The target was a TfoX N-terminal domain-containing protein from Alphaproteobacteria. Its site was a mostly helical surface, bordered by loops and a little strand, where nonpolar side chains lay near polar and acidic ones. The binder was a nanobody.

Target sequence: MAYDEEVAERMRDGLTGLPDVREVKMMGGLCFLLSGNMIGGVFNERAGRERAGVPLFMFRVGKDNVTEALAVPNVSHMINGQRRMNGFVQIAAEECPDAVLTDLLSLSVSFVGALPPKSKA

Starting nanobody: EVQLVESGGGLVQPGGSLRLSCAASGFTFGYHFMSWVRQAPGKGLEWVATINPFGNSTYYVDSVKGRFTISRDNAKKSLYLQMNSLRAEDTAVYYCARLGSGASRRRDPNNIDHRGQGTLVTVSS

Here is the predicted structure of the unmutated complex.
């Protein structure tokens, strides 16, 4: 199992009503895209890690929002394989109340949604 | 093009109420934090209230808590400010503002990437 379906439903519910959201399986989990740009996703913590198998939320909040996101209890930098993913944070789903989920989604949606859609800056 | 058009300002006595509206167009309204900011005569911009993209988290400057309510209707692409128990110090031009990405989502008037022309609120005896 690449990700927990009940946790995926929580993120899907948090994005209800938002236009142009698409789901794609990648990175060993389920990713959510906004107009083709990743905003976040769900996956299970990798084998060999302290909390292996624990369902996680991830969020692309952008570099300028990382400090604010990290101030939320239990939020940490996302590490994917060999690298820290700049502008990404993660939190265990069991430590993420719905109010926190909504706050983190708001950061990622506002970051990605404010970018020109794959156009020149 | 991004447009924000405020309405609902006017003259009101202390203790009265007004409801401001802002019609948004030219962008995907539901993606953005939105704010009301105000400028009193001879003063700089003051942040008043912010609402998240989903409409379920709201933030207020201390001086308006309990009196003002920010809300939005994403289907109508509209932002609102209900102002109750108005005081003389609330006199200002009120602006609907779209916040940029990458900075504070709530309290920084310098994080505005677009604002309207404003609507004047005058609270006078």

Residues are numbered sequentially along each chain, without an antibody numbering scheme. Every structure and verdict on binding here was computed, and none was checked by experiment.

All three of the nanobody's binding loops reached the target in the starting model. In CDR1, Tyr31 lay among the target's Leu18, Pro19, Leu34, Val109 and Gly113, while Phe33 rested on Ser106 and Ser110. In CDR2, Asn52, Pro53 and Phe54 gathered around the target's Ser106, and Ser57 hydrogen-bonded to Asp103. In CDR3, Ser101 met the target's Phe111, and Arg106 formed a salt bridge with Glu68. Each mutant was built on and compared with the best design so far, called the reference.

Phe33Tyr/Phe54Asn was predicted to destabilize the complex severely. Tyr33 kept the old ring's contacts with the target's Ser106 and Ser110. Phe54, however, had leaned against the target's Leu15, Leu105 and Ser106, whereas the small, polar asparagine only grazed Gly14 and Thr102. Lost nonpolar contact seemed the likelier cause, although the paired substitutions could not be judged separately.

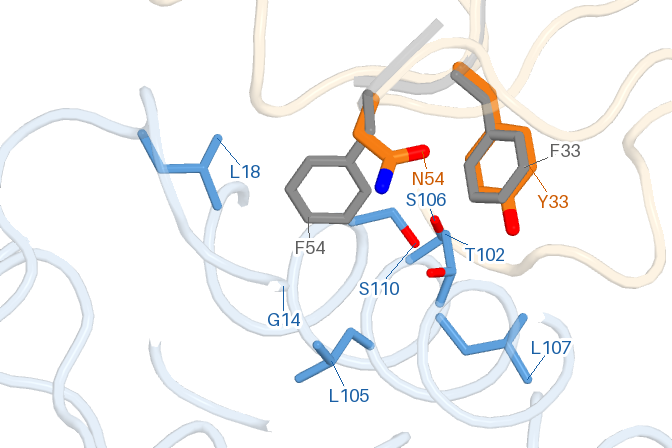
Phe33Tyr/Phe54Asn, with old side chains in gray, new ones in orange, and target residues including Leu105, Ser106 and Ser110 in blue. Here and below, any dashes link polar atoms that lie close in one sampled model; the text counts only contacts that most of the models share.

Gly102Asn, in CDR3, came out ahead in the prediction and became the reference. Glycine had only brushed the target's Asp64 and Asn65, while asparagine settled against Asp64, plausibly filling a polar gap. Elsewhere, the binder's Asn56 gained contact with the target's Thr102, and Asn52 traded its hydrogen bond to Ser106 for simple packing.

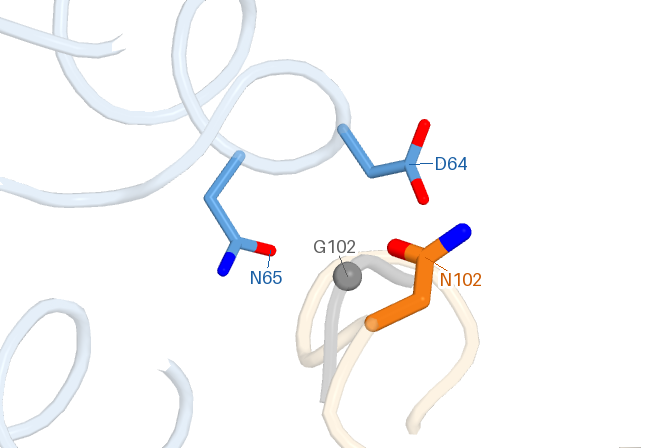
Gly102Asn beside the target's Asp64 and Asn65.

With Ser104Arg, also in CDR3, predicted affinity was lower. A positive charge might seem suited to the target's acidic Asp64 and Glu68, but arginine, like serine before it, only skimmed them and Asn65. No salt bridge formed to repay the added bulk, and the binder's Ser101 lost its contact with the target's Phe111.

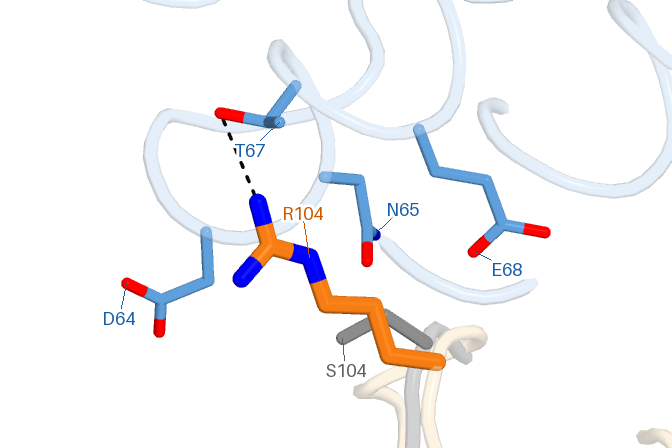
Ser104Arg near the target's Asp64, Asn65 and Glu68.

Phe54Tyr was predicted to be strongly deleterious. In the current reference, Phe54 nestled among the target's Leu18, Thr102, Leu105 and Ser106. Tyrosine kept most of these partners and hydrogen-bonded to the backbone of the target's Gly14, but lost Leu18. Burying a hydroxyl means stripping water from it, and in this leucine-lined patch that may have cost more than the new bond returned.

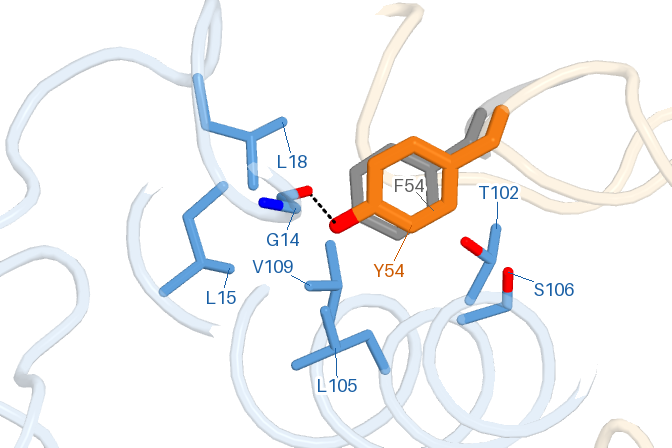
Phe54Tyr among the target's Gly14, Leu18, Thr102, Leu105 and Ser106.

The Phe54Leu mutant came out behind in the prediction. Leucine still reached the target's Leu18, Thr102 and Leu105, but no longer Ser106. The binder's Phe33 also slipped off Ser106, and its Ser101 off Phe111. Being nonpolar was apparently not enough, perhaps because a shorter, branched side chain could not cover the same surface as a flat ring.

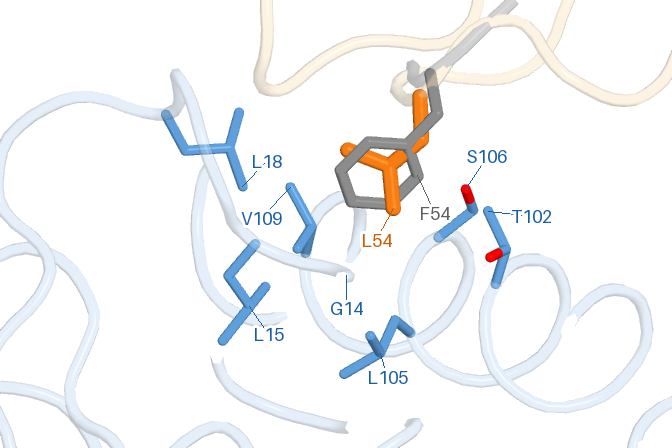
Phe54Leu with the target's Leu18, Thr102, Leu105 and Ser106.

Phe54Gln/Ala103Ser was predicted to destabilize the complex. Glutamine replaced all of the ring's packing with a hydrogen bond to the target's Ser106. In CDR3, Ser103 simply kept the backbone hydrogen bond that alanine had made to the target's Asn65. This pointed toward the uncovered leucines as the problem, without ruling out a cost from Ser103.

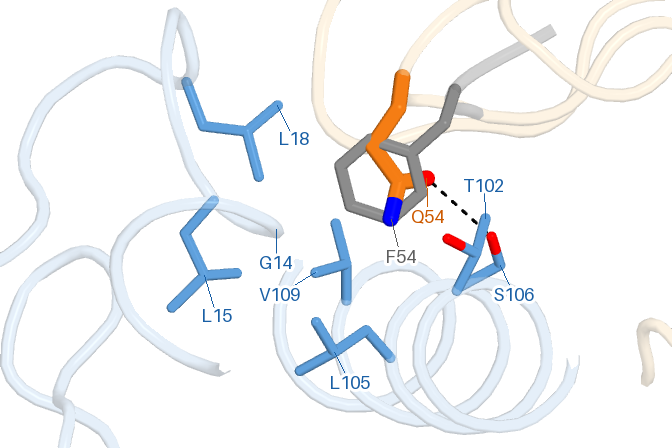
Phe54Gln amid the target's Leu18, Thr102, Leu105 and Ser106.

For Phe54Thr, predicted affinity was much lower. The short threonine made only glancing contact with the target's Gly14 and Thr102, giving up Leu18, Leu105 and Ser106. The binder's Asn52 regained its hydrogen bond to Ser106, but that evidently did not compensate for leaving the nonpolar patch unfilled.

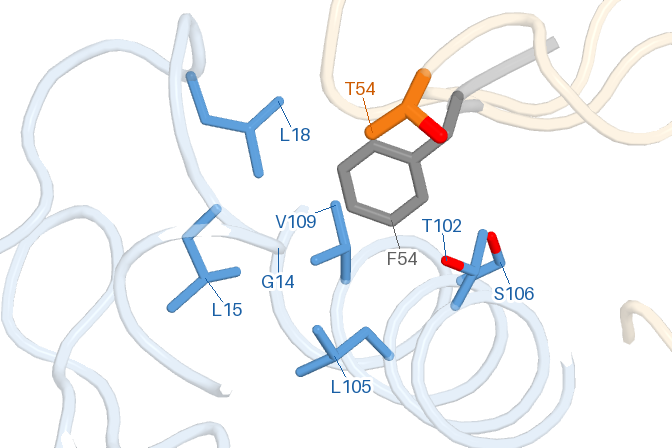
Phe54Thr alongside the target's Gly14, Leu18, Thr102 and Leu105.

Tyr31Thr/Pro53Leu fell far behind the reference in the prediction. Besides its broad nonpolar contacts, Tyr31 had hydrogen-bonded to the target's Ser35 and the backbone of Pro19. Threonine retained only the contact with Val109. Leu53 kept proline's contact with the target's Ser106 and added Val109, so the visible losses lay at position 31, though removing a rigid proline could also have mattered.

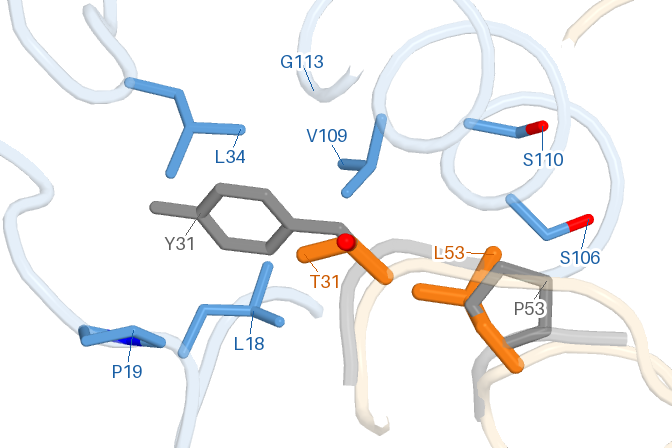
Tyr31Thr/Pro53Leu with the target's Pro19, Leu34, Ser106 and Val109.

Tyr31Trp was predicted to destabilize the complex greatly. Tryptophan still lay against the target's Leu34, Val109 and Gly113, but it let go of Leu18 and Pro19 and made none of tyrosine's hydrogen bonds. New bonds from the binder's Ser104 to the target's Asn65 and Glu68 did not rescue it. The position seemed to need tyrosine's particular shape and hydrogen bonding, which a larger aromatic ring did not reproduce.

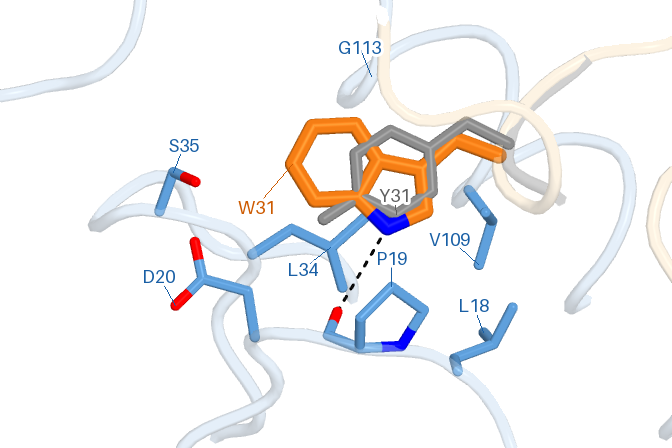
Tyr31Trp among the target's Leu18, Pro19, Leu34, Ser35 and Val109.

Phe54Met was predicted to be roughly neutral, and the reference kept its phenylalanine. Methionine held on to the target's Leu105 and Ser106 but not Leu18 or Thr102. Among other shifts, the binder's Pro53 gained the target's Val109, and Ser57 lost its hydrogen bond to Asp103. A long, flexible, nonpolar chain may adapt to this patch, but the contacts alone did not explain why methionine fared better than leucine.

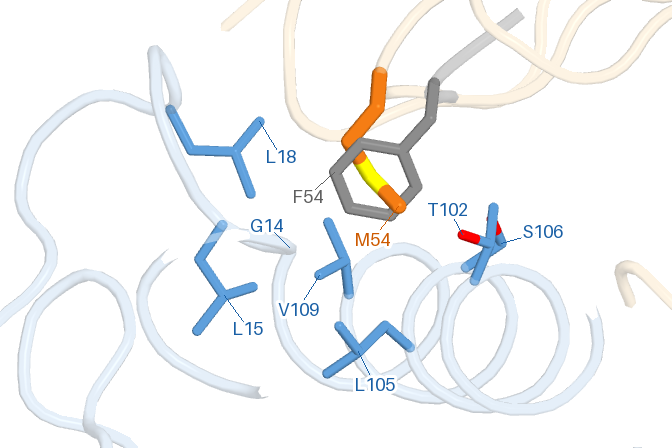
Phe54Met beside the target's Leu18, Thr102, Leu105 and Ser106.

Ser104Arg/Arg106His lowered the predicted affinity. Arg104 lacked even serine's light touch on the target, and His106 gave up the salt bridge to the target's Glu68 without finding another lasting partner. An arginine at 104 thus did not stand in for the one at 106. Because Ser104Arg had been unfavorable alone, the cost of losing the bridge remained unclear.

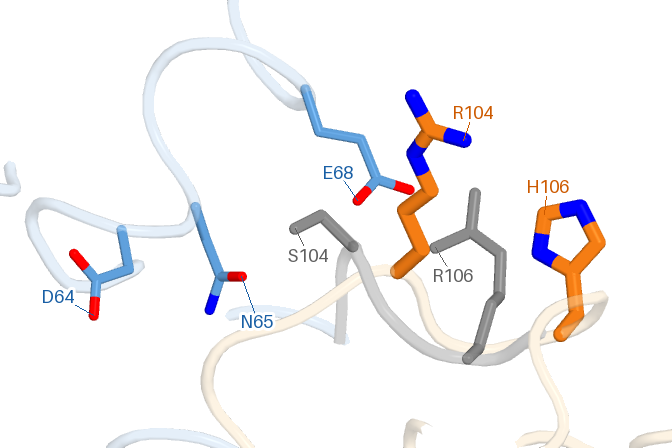
Ser104Arg/Arg106His near the target's Asp64, Asn65 and Glu68.

The Phe54Tyr/Arg106Ile mutant was predicted to be highly deleterious. Tyr54 again exchanged the target's Leu18 for Gly14, and the uncharged Ile106 lost hold of Glu68. The binder's Tyr31 also shed its hydrogen bonds to the target's Pro19 and Ser35. Phe54Tyr had already caused a large drop by itself, so this result said little about isoleucine.

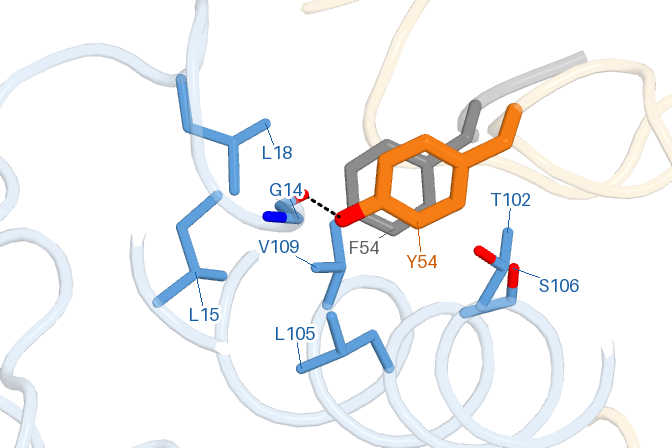
Phe54Tyr with the target's Gly14, Leu18, Leu105 and Ser106.

Gly30Ala/Ser101Thr was predicted to stabilize the complex, and both substitutions joined Gly102Asn in the reference. Position 30 in CDR1 stayed at the fringe, its faint contacts shifting from the target's Leu18 and Val109 to Leu18 and Pro19. Thr101 kept serine's backbone hydrogen bond to the target's Asn65 and its contact with Phe111. The clearest gain was at the binder's Ser104, which formed hydrogen bonds with Asn65 and Glu68. Each substitution added a methyl group that might have steadied its loop, but neither could be credited alone.

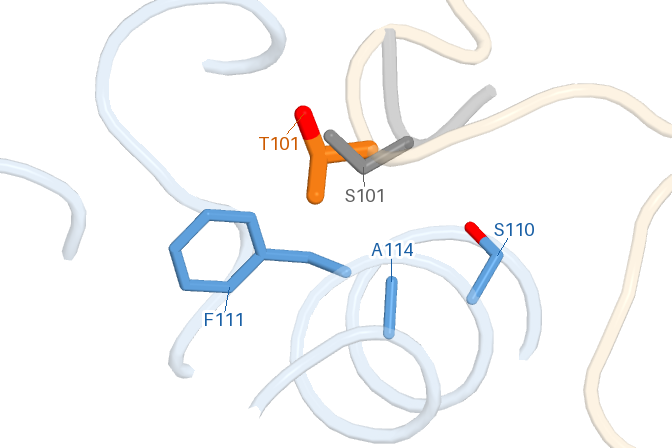
Ser101Thr next to the target's Ser110, Phe111 and Ala114.

Predicted affinity dropped sharply with Gly100His/Thr101Glu. His100, like glycine, scarcely reached the target's Ser110. Glu101 preserved threonine's contacts and added both a backbone hydrogen bond to Ser110 and contact with the target's Ala114, while the binder's Ser104 lost a hydrogen bond to Asn65. The contacts did not readily explain so large a drop. A charge beside the nonpolar Phe111, or the loss of glycine's backbone freedom, may have contributed.

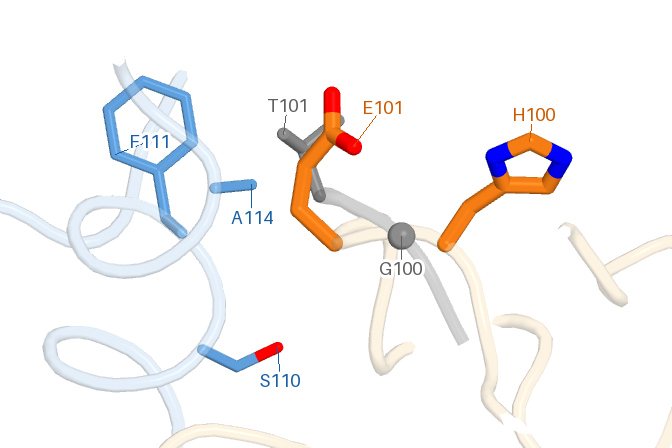
Gly100His/Thr101Glu by the target's Ser110, Phe111 and Ala114.

Ser104Lys came out far behind in the prediction. In this reference, serine bonded to the target's Asn65 through its backbone and to Asn65 and Glu68 through its hydroxyl. Lysine lay along Glu68 and made a backbone hydrogen bond to it, but formed no salt bridge and abandoned Asn65. Together with the arginine result, this suggested that a compact polar group fitted here better than a long, positive one.

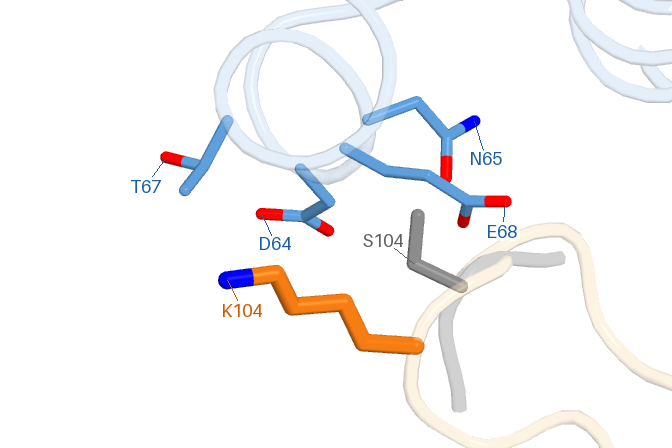
Ser104Lys with the target's Asp64, Asn65, Thr67 and Glu68.

Phe54Tyr/Ala103Thr was predicted to be strongly destabilizing. Tyr54 once more bonded to the backbone of the target's Gly14 and lost Leu18. Thr103 kept alanine's backbone bond to the target's Asn65 and added one from its side chain, but the neighboring Ser104 lost its side-chain bonds to Asn65 and Glu68. Tyrosine could have accounted for the drop, leaving threonine's own effect unresolved.

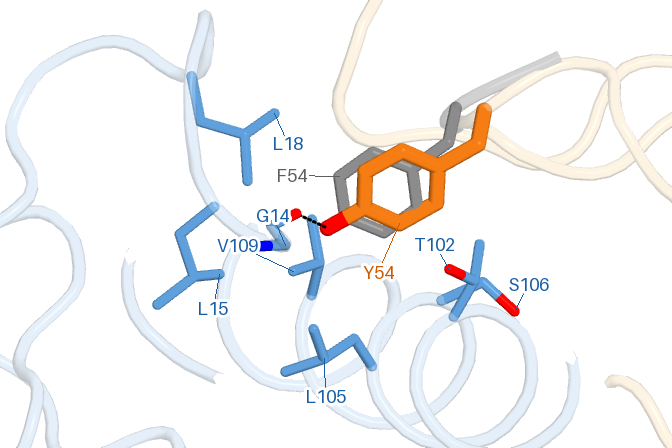
Phe54Tyr amid the target's Gly14, Thr102, Leu105 and Ser106.

Asn56Ser, in CDR2, was predicted to be beneficial and was carried into the reference. Asparagine had by then been only in loose contact with the target's Thr102 and Asp103, and serine just brushed Thr102. Over in CDR3, the binder's Ser104 settled more closely against the target's Asn65. A smaller side chain may have been easier to accommodate at this edge, but the local contacts offered no clear explanation.

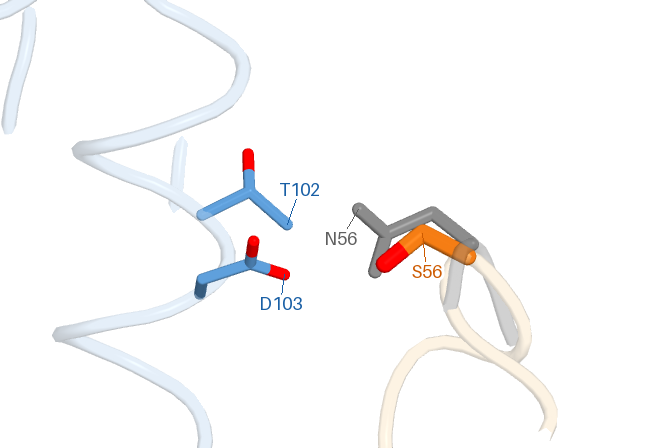
Asn56Ser beside the target's Thr102 and Asp103.

The best design overall carried Gly30Ala/Asn56Ser/Ser101Thr/Gly102Asn. It came out far ahead of the starting nanobody in the prediction, and its interface was modelled with confidence.

Final nanobody: EVQLVESGGGLVQPGGSLRLSCAASGFTFAYHFMSWVRQAPGKGLEWVATINPFGSSTYYVDSVKGRFTISRDNAKKSLYLQMNSLRAEDTAVYYCARLGTNASRRRDPNNIDHRGQGTLVTVSS

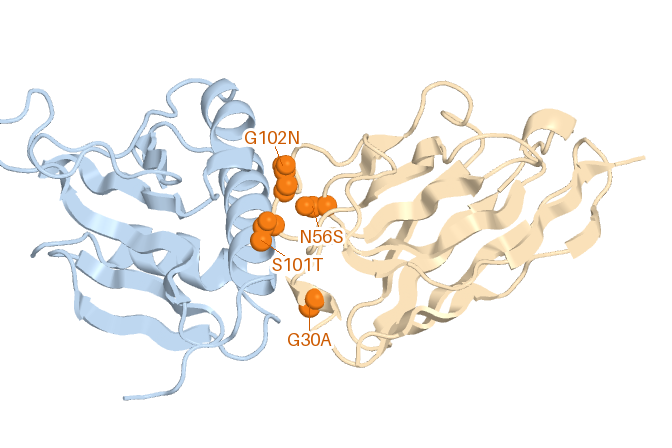
The whole final complex, with the target in pale blue, the binder in pale orange, and side chains that differ from the start as orange spheres.

Against this target, the predictions favored a binder that kept aromatic anchors at positions 31 and 54. Tyr31 combined a ring spread over the target's Pro19, Leu34, Val109 and Gly113 with hydrogen bonds to Pro19 and Ser35, and tryptophan was a poor replacement. Position 54 called for a large nonpolar side chain against the target's Leu18, Thr102, Leu105 and Ser106. Phenylalanine served, methionine was about equal, and leucine fell short. Every mutant with a polar group there did worse, even when it gained a hydrogen bond. Around these anchors, the binder's Phe33, Asn52 and Pro53 covered the target's Ser106, and Ser57 bonded to Asp103, though none was tested alone.

Along the target's Asp64, Asn65 and Glu68, the predictions favored compact, uncharged polar residues in CDR3: asparagine at 102 and serine at 104, with Arg106 retained for its salt bridge. Alanine at 30 and threonine at 101 were favored as a pair, as was serine at 56 on its own. The changes they argued against were replacing Tyr31, making position 54 small or polar, pairing histidine at 100 with glutamate at 101, and putting arginine or lysine at 104, however inviting the nearby acidic residues looked.